Target, a YcfA family protein: MPKLPIISGKKAVQTLEKMGFVQSRQTGSHVVLKKLTSEGDIVCVVPLHRELRIGTLSGIIKQAQITANDFIRHL

Starting nanobody (VHH): QVKLQESGGGLVQPGGSLRLSCASSVPVSSLKRMGWYRQAPGKQRELVAGILSSGTTLYADSVKGRFTISRDDAKNTVFLQMNSLTTEDTAVYYCNAVRYRGGDLAQYWGQGTQVTVSS

Folding the sequences together gives this model.
């Protein structure tokens, strides 16, 4: 498994946008993003912390149905 | 309702350039994303480039470094500058907009403009 970097929630949102996600709504300190596909929507939720714990970032990547390698490639 | 009108398609030789335009019936600043999809014969429609309200841009790997997306808020228009075109870029190009409305995201499509890259 590739090492996940320590990044902010804002950086994670920007990275997911480069991968085709769109911000849907923000609820407090969390942003809901969706990728609109012909098979249905993929939804993930990103906390807007200054630093995401690696476990949190790993969970976001799983929710987004992408690989860690692809995520890192779009940083 | 968002209406999108594409222009700028046409026939061009390999290595050439084209600039696509997409005029929006609503302010482009009010949209979550505008962008371009393309569909070649026998292939699925694919996202080519997008520009989000945040200013973040995205590109398909096949067009990175050759295509540039930009927007002009005063003209309610998004542009796709396509350089170093190859025959693999031949497709119908569709403008797409994403708007948050009614508690969810909605998509809008133009009618498409043909781009043909041929000797």
């Amino acid at each position: 498994m590739p090492k996940l970097p320590i990044i902010s929630g804002k950086k994670a949102v920007q990275t997911l946008e480069k991968m085709g996600f769109v911000q849907s709504r923000q609820t407090g300190s969390h942003v809901v993003l969706k990728k609109l596909t012909s098979e249905g929507d993929i939804v993930c939720v990103v906390p807007l912390h200054r630093e995401l714990r690696i476990g949190t970032l790993s969970g976001i990547i799983k929710q987004a149905q992408i690989t860690a390698n692809d995520f890192i490639r779009h940083l | 309702q968002v209406k999108l009108q594409e222009s700028g398609g046409g026939l061009v030789q390999p290595g050439g350039s084209l600039r696509l335009s997409c005029a929006s019936s609503v302010p482009v600043s009010s949209l979550k994303r505008m962008g371009w999809y393309r569909q070649a014969p026998g292939k699925q429609r694919e996202l080519v480039a997008g520009i989000l309200s945040s200013g973040t841009t995205l590109y398909a790997d096949s067009v990175k470094g050759r295509f540039t997306i930009s927007r002009d808020d005063a003209k309610n228009t998004v542009f796709l500058q396509m350089n170093s075109l190859t025959t693999e870029d031949t497709a119908v190009y569709y403008c797409n907009a994403v708007r948050y409305r009614g508690g969810d995201l909605a998509q809008y499509w133009g009618q498409g403009t043909q781009v043909t890259v041929s000797s």

The site spans the target's helical residues Q14, E17, K18, R73 and H74, strand residues V22 to R25, K34 and L36, and loop residues G20, F21, S38 and E39. The nanobody approaches it with all three CDRs and part of the framework. Numbering is sequential along each chain and follows no antibody scheme. All structures and binding outcomes here are computational predictions, and none has been measured. Each design adds one substitution to the working design, the best so far, and is compared with it.

Y100S, in CDR3, leaves predicted affinity about unchanged. The tyrosine lies against target S24 and R25, whereas serine only grazes S24. Binder G103 gains a backbone hydrogen bond to target S24, while binder L105 loses contact with target K34. These shifts may offset one another, and the starting sequence remains the working design.

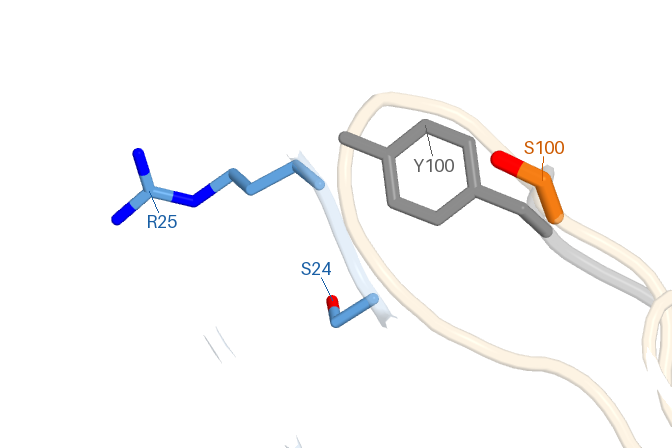
Y100S near target S24 and R25, with the old side chain in gray, the new one in orange and target residues in blue. These views use one predicted model apiece and draw its polar contacts as dashes; the text counts only contacts that most of the models share.

L58I, in CDR2, gives a much poorer predicted binder. Leucine rests against target K18, and isoleucine contacts both E17 and K18, so lost contact does not explain the result. Branching next to the backbone may suit this position badly.

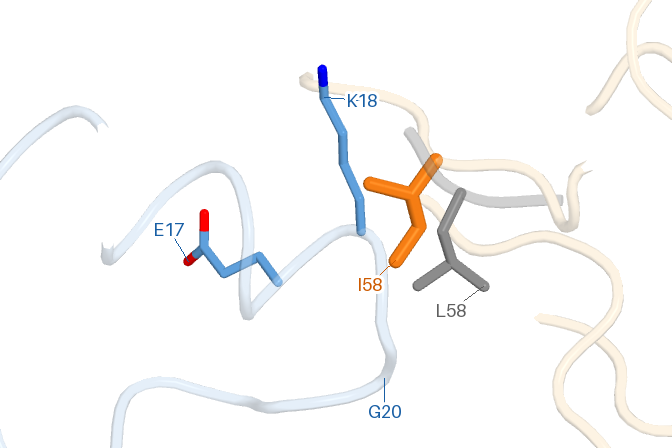
L58I with target E17, K18 and G20.

With R33L, in CDR1, predicted affinity decreases sharply. Arginine hydrogen-bonds to the backbone of target G20 and lies against V22. Leucine keeps the V22 contact but has no side-chain donor, which suggests that the hydrogen bond is important.

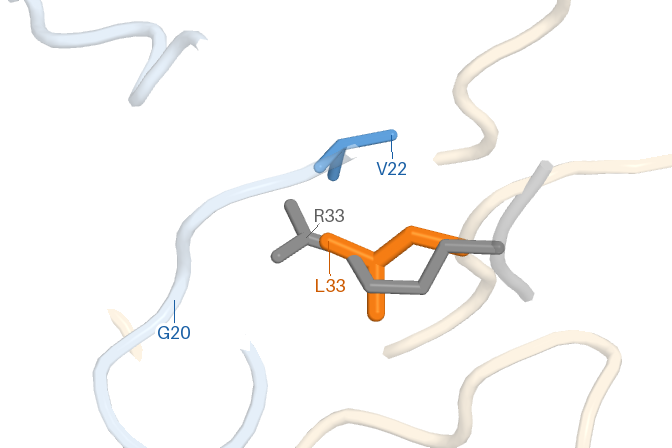
R33L with target G20 and V22.

Y100K is expected to bind about as well as the working design. Lysine only skims target S24 and R25, and binder L105 again loses its contact with target K34. The aromatic ring appears dispensable, and a positive charge near R25 carries no evident net cost.

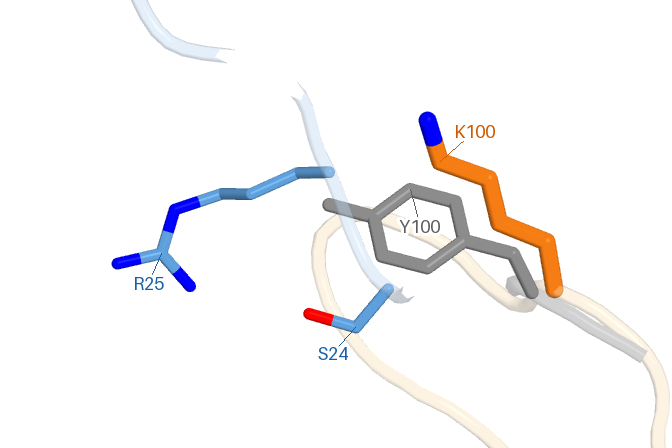
Y100K with target S24 and R25.

Y100W is expected to be a far weaker binder. Where tyrosine fits against target S24 and R25, tryptophan yields no reliable model of the complex. The larger indole may exceed the available room.

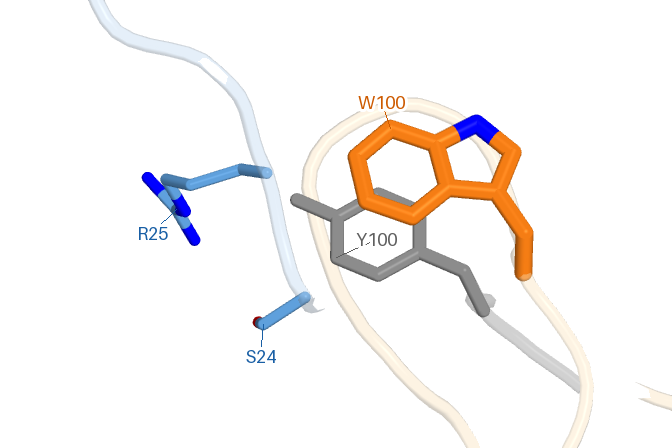
Y100W with target S24 and R25.

Y100L makes little difference to predicted affinity. Leucine retains the tyrosine's contact with target S24 and gives up the one with R25, further evidence that the R25 contact contributes little.

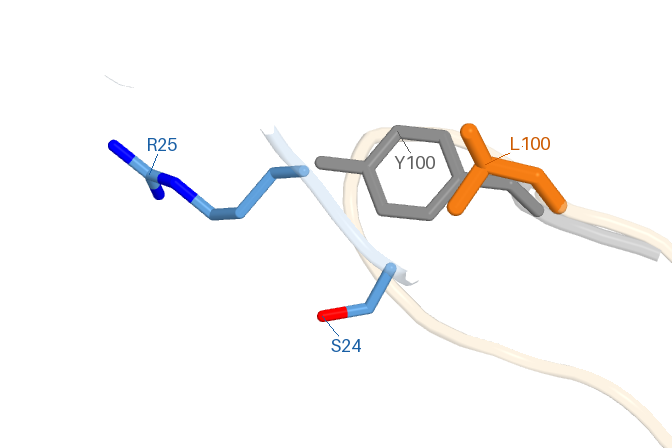
Y100L with target S24 and R25.

Predicted affinity decreases with Y100I. Isoleucine, like leucine, keeps target S24 and loses R25, so the contacts do not distinguish them. Its β-branch may constrain the CDR3 backbone in a way that tyrosine, serine, lysine and leucine do not. Y100 stays in the working design.

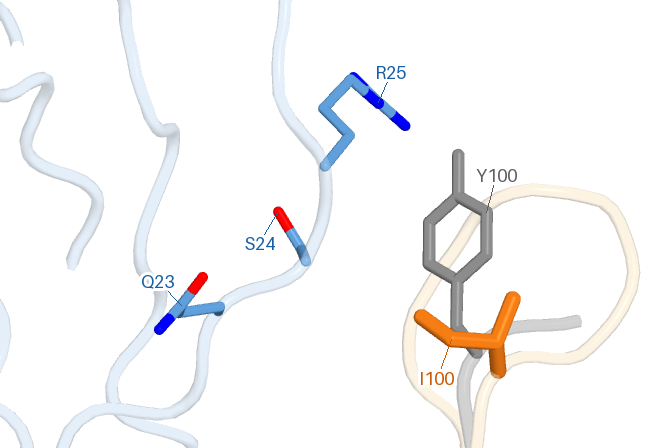
Y100I with target Q23, S24 and R25.

D104E, in CDR3, is a much poorer predicted binder. The aspartate forms a salt bridge with target K34 while sitting near the like-charged target D41. With glutamate, the complex cannot be modelled with confidence. The charge is conserved, so the extra methylene may misplace the carboxylate relative to these residues.

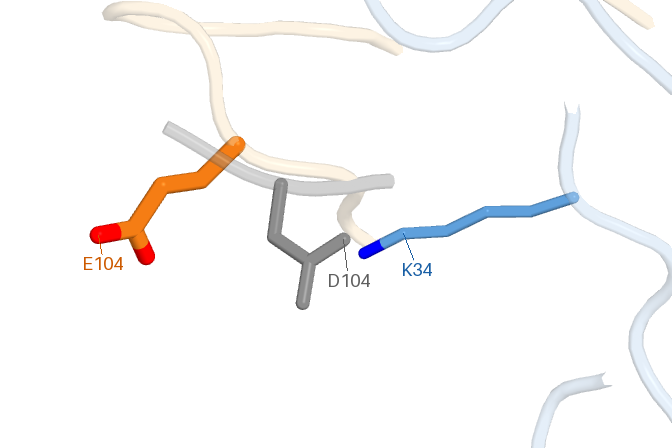
D104E with target K34.

L52E, in CDR2, lowers predicted affinity greatly. Leucine lies against target E17, and the glutamate variant has no dependable binding pose. A likely cause is that a nonpolar contact gives way to repulsion between carboxylates.

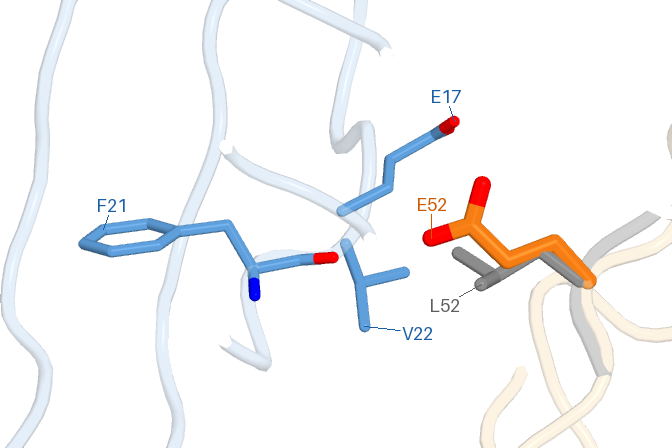
L52E laid onto the earlier design's pose, with target E17, F21 and V22.

T57S, also in CDR2, has no appreciable effect on predicted affinity. Threonine and serine each make only marginal contact with target K18, so the lost methyl group probably does little at the interface. The substitution is not carried forward.

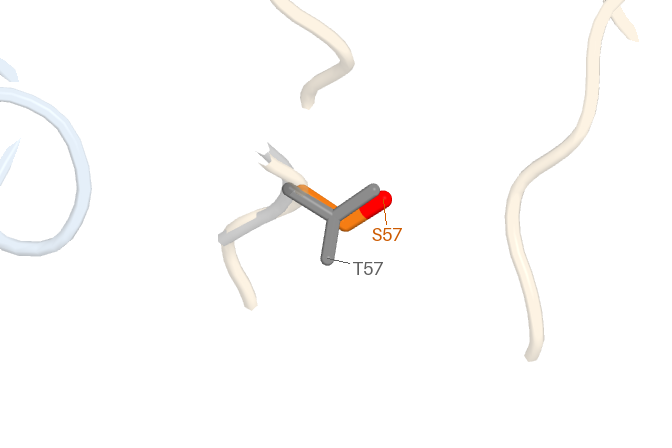
T57S, with no target residue close enough to be drawn.

L105Q, in CDR3, causes a large decrease in predicted affinity. Leucine nestles among target V22, S24, K34 and L36, whereas the glutamine variant cannot be placed reliably. The valine, the leucine and the aliphatic stem of the lysine offer a largely nonpolar surface, which probably compensates an amide poorly for the water it gives up.

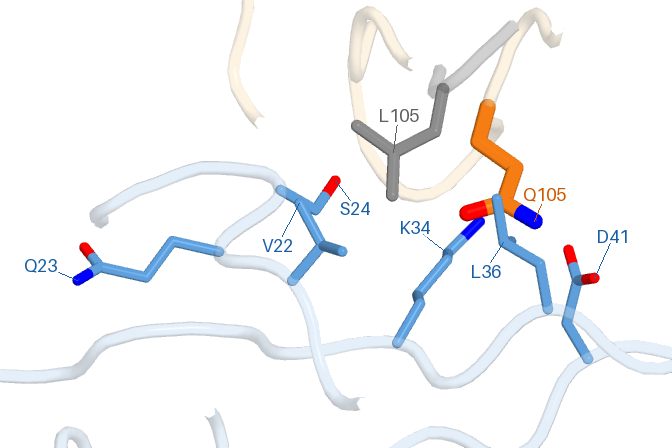
L105Q laid onto the earlier design's pose, with target V22, Q23, S24, K34, L36 and D41.

With T56L, in CDR2, predicted affinity increases. Threonine only just reaches target Q14, E17 and K18, while the longer leucine settles against all of them. Although these helical residues end in polar groups, their methylene stems can support a hydrophobic side chain, which plausibly explains the gain. T56L enters the working design.

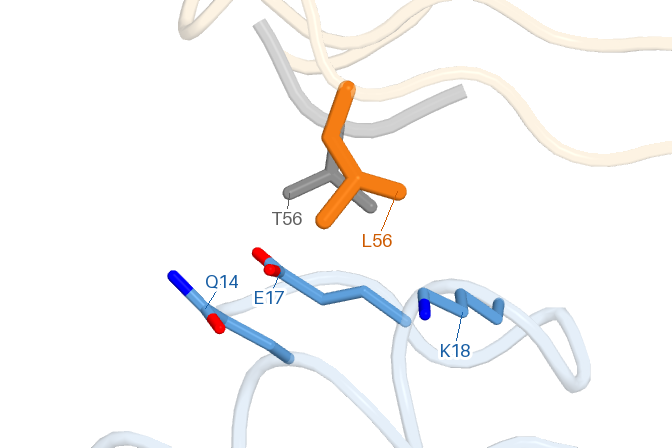
T56L with target Q14, E17 and K18.

K32F, in CDR1, is expected to be a much weaker binder. Lysine lies along target V22, and the phenylalanine variant gives no trustworthy complex. A ring might seem to suit a valine neighbour, but the position may need the flexibility or charge of lysine.

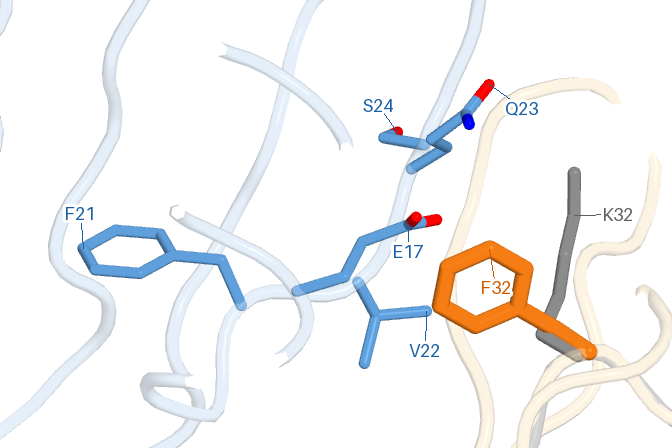
K32F laid onto the earlier design's pose, with target E17, F21, V22, Q23 and S24.

Predicted affinity falls steeply with R33H. The arginine's contacts with target G20 and V22 give way to an uncertain pose. Histidine can donate a hydrogen bond, but it is shorter and usually neutral, and it probably cannot reach the G20 backbone in the same way.

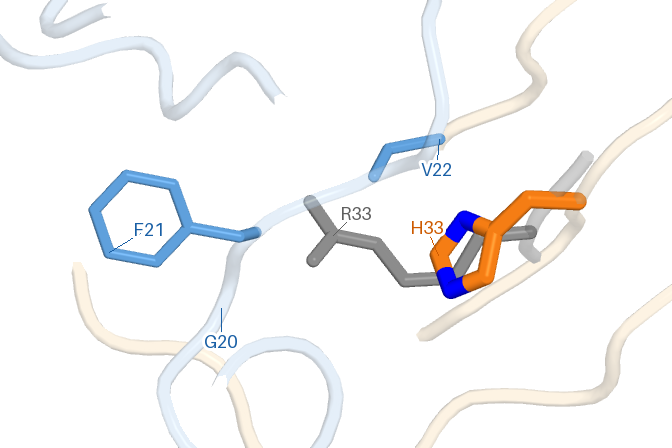
R33H with target G20, F21 and V22.

L56N produces a far poorer predicted binder. Asparagine hydrogen-bonds to target E17 and the backbone of Q14, but it loses the leucine's close fit against Q14, E17 and K18. Together with the threonine result, this suggests that nonpolar coverage of the helix is worth more here than polar bonds, which must compete with water. L56 is retained.

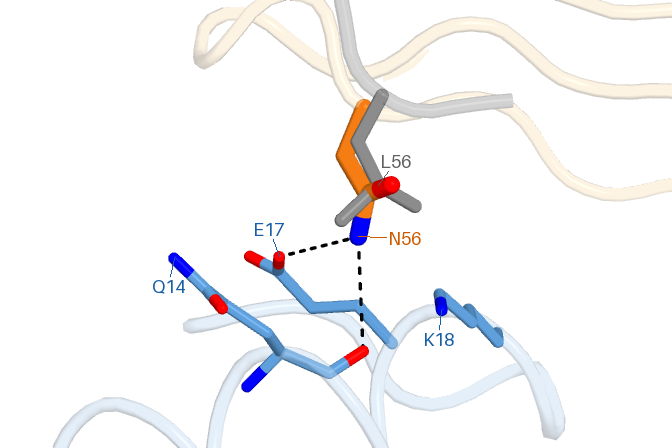
L56N with target Q14, E17 and K18.

L58R decreases predicted affinity by a wide margin. Leucine contacts target K18, whereas arginine leaves the binding mode unresolved. A long, positively charged side chain beside that lysine may cause crowding, repulsion or both.

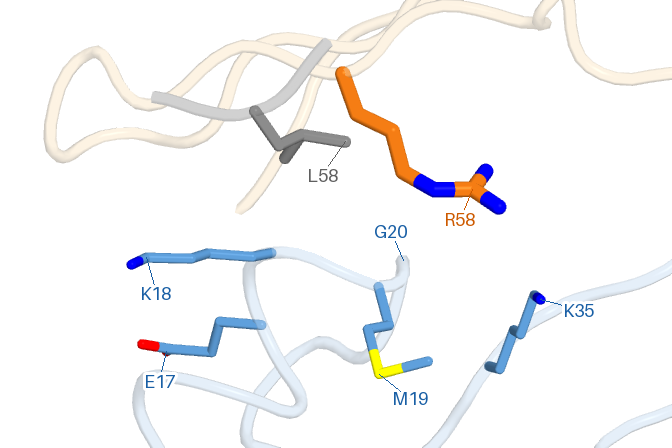
L58R with target E17, K18, M19, G20 and K35.

L58Q is expected to be a stronger binder. In place of the leucine's contact with target K18, glutamine lies against E17 and G20 and hydrogen-bonds to the backbone of E17 and F21. Elsewhere, binder Y37 gains a hydrogen bond to the backbone of target L36, and binder L56 loses contact with target Q14. A neutral, flexible amide seems able to satisfy the backbone at the end of the helix, which leucine and isoleucine cannot do, without the charge and length of arginine. The working design becomes T56L/L58Q.

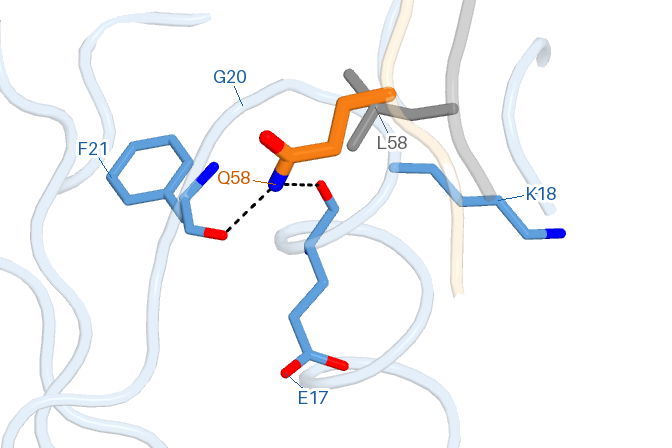
L58Q with target E17, K18, G20 and F21.

L105F is a poorer predicted binder. Phenylalanine contacts the same target residues as leucine, namely V22, S24, K34 and L36. However, binder Q58 no longer rests against target E17, and binder Y100 loses target R25. The ring preserves the nonpolar character that glutamine lacks, but its bulk may shift the rest of the interface.

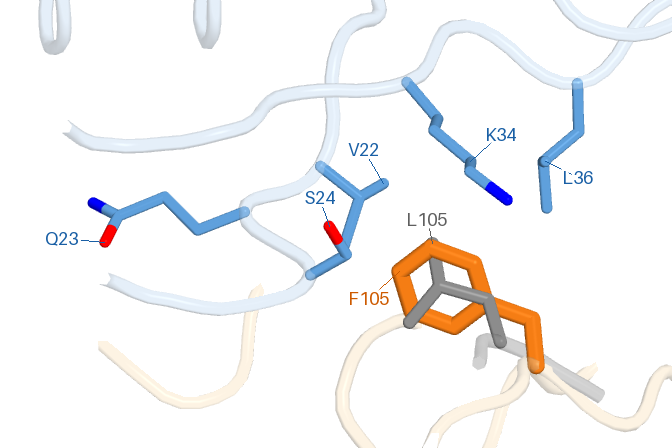
L105F with target V22, Q23, S24, K34 and L36.

R33Y brings a large drop in predicted affinity. No credible pose emerges once tyrosine replaces the arginine that engages target G20 and V22. Like leucine and histidine, tyrosine presumably cannot reproduce the reach and hydrogen-bonding geometry of the guanidinium group.

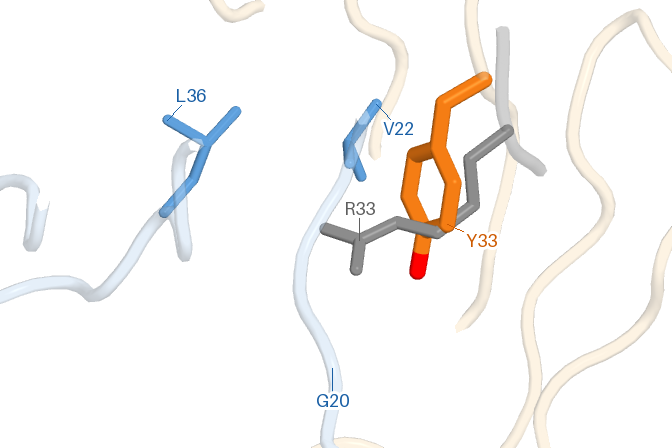
R33Y with target G20, V22 and L36.

The best design overall is T56L/L58Q, a better predicted binder than the starting nanobody, with a confidently modelled interface.

Final sequence: QVKLQESGGGLVQPGGSLRLSCASSVPVSSLKRMGWYRQAPGKQRELVAGILSSGLTQYADSVKGRFTISRDDAKNTVFLQMNSLTTEDTAVYYCNAVRYRGGDLAQYWGQGTQVTVSS

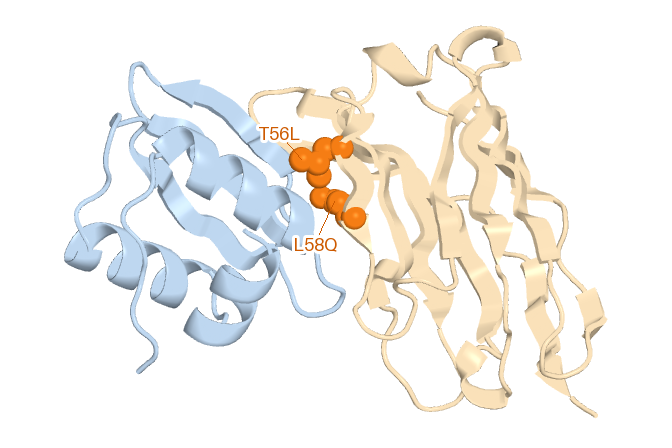
The whole final complex, with the target in pale blue, the binder in pale orange and the side chains that differ from the start as orange spheres.

In this model the framework also takes part. Binder Y37 hydrogen-bonds to the backbone of target L36, binder Q44 to target S38 and E39, and binder K64 to target H74, although it sits near the like-charged target R73. Binder D61 forms a salt bridge with that arginine, and in CDR3, V98 and Q107 lie against target L36. None of these binder positions is varied, so their individual contributions are unknown.

For this target, the predictions favor nonpolar contact combined with well-placed polar groups. They favor leucine at binder position 105 on the strand surface around target V22 and L36, and leucines at 52 and 56 against the stems of the helical side chains. The preferred polar residues are R33 for the target G20 backbone, Q58 for the target E17 and F21 backbone, and the short D104 for target K34. Lysine is preferred to phenylalanine at 32. Binder position 57 accepts serine, and 100 accepts serine, lysine or leucine, all without predicted gain. The predictions disfavor an acid at 52, arginine at 58, amides at 56 and 105, isoleucine at 58 and 100, and oversized rings at 100 and 105. They also argue against lengthening D104 or replacing R33 with any of the residues tried.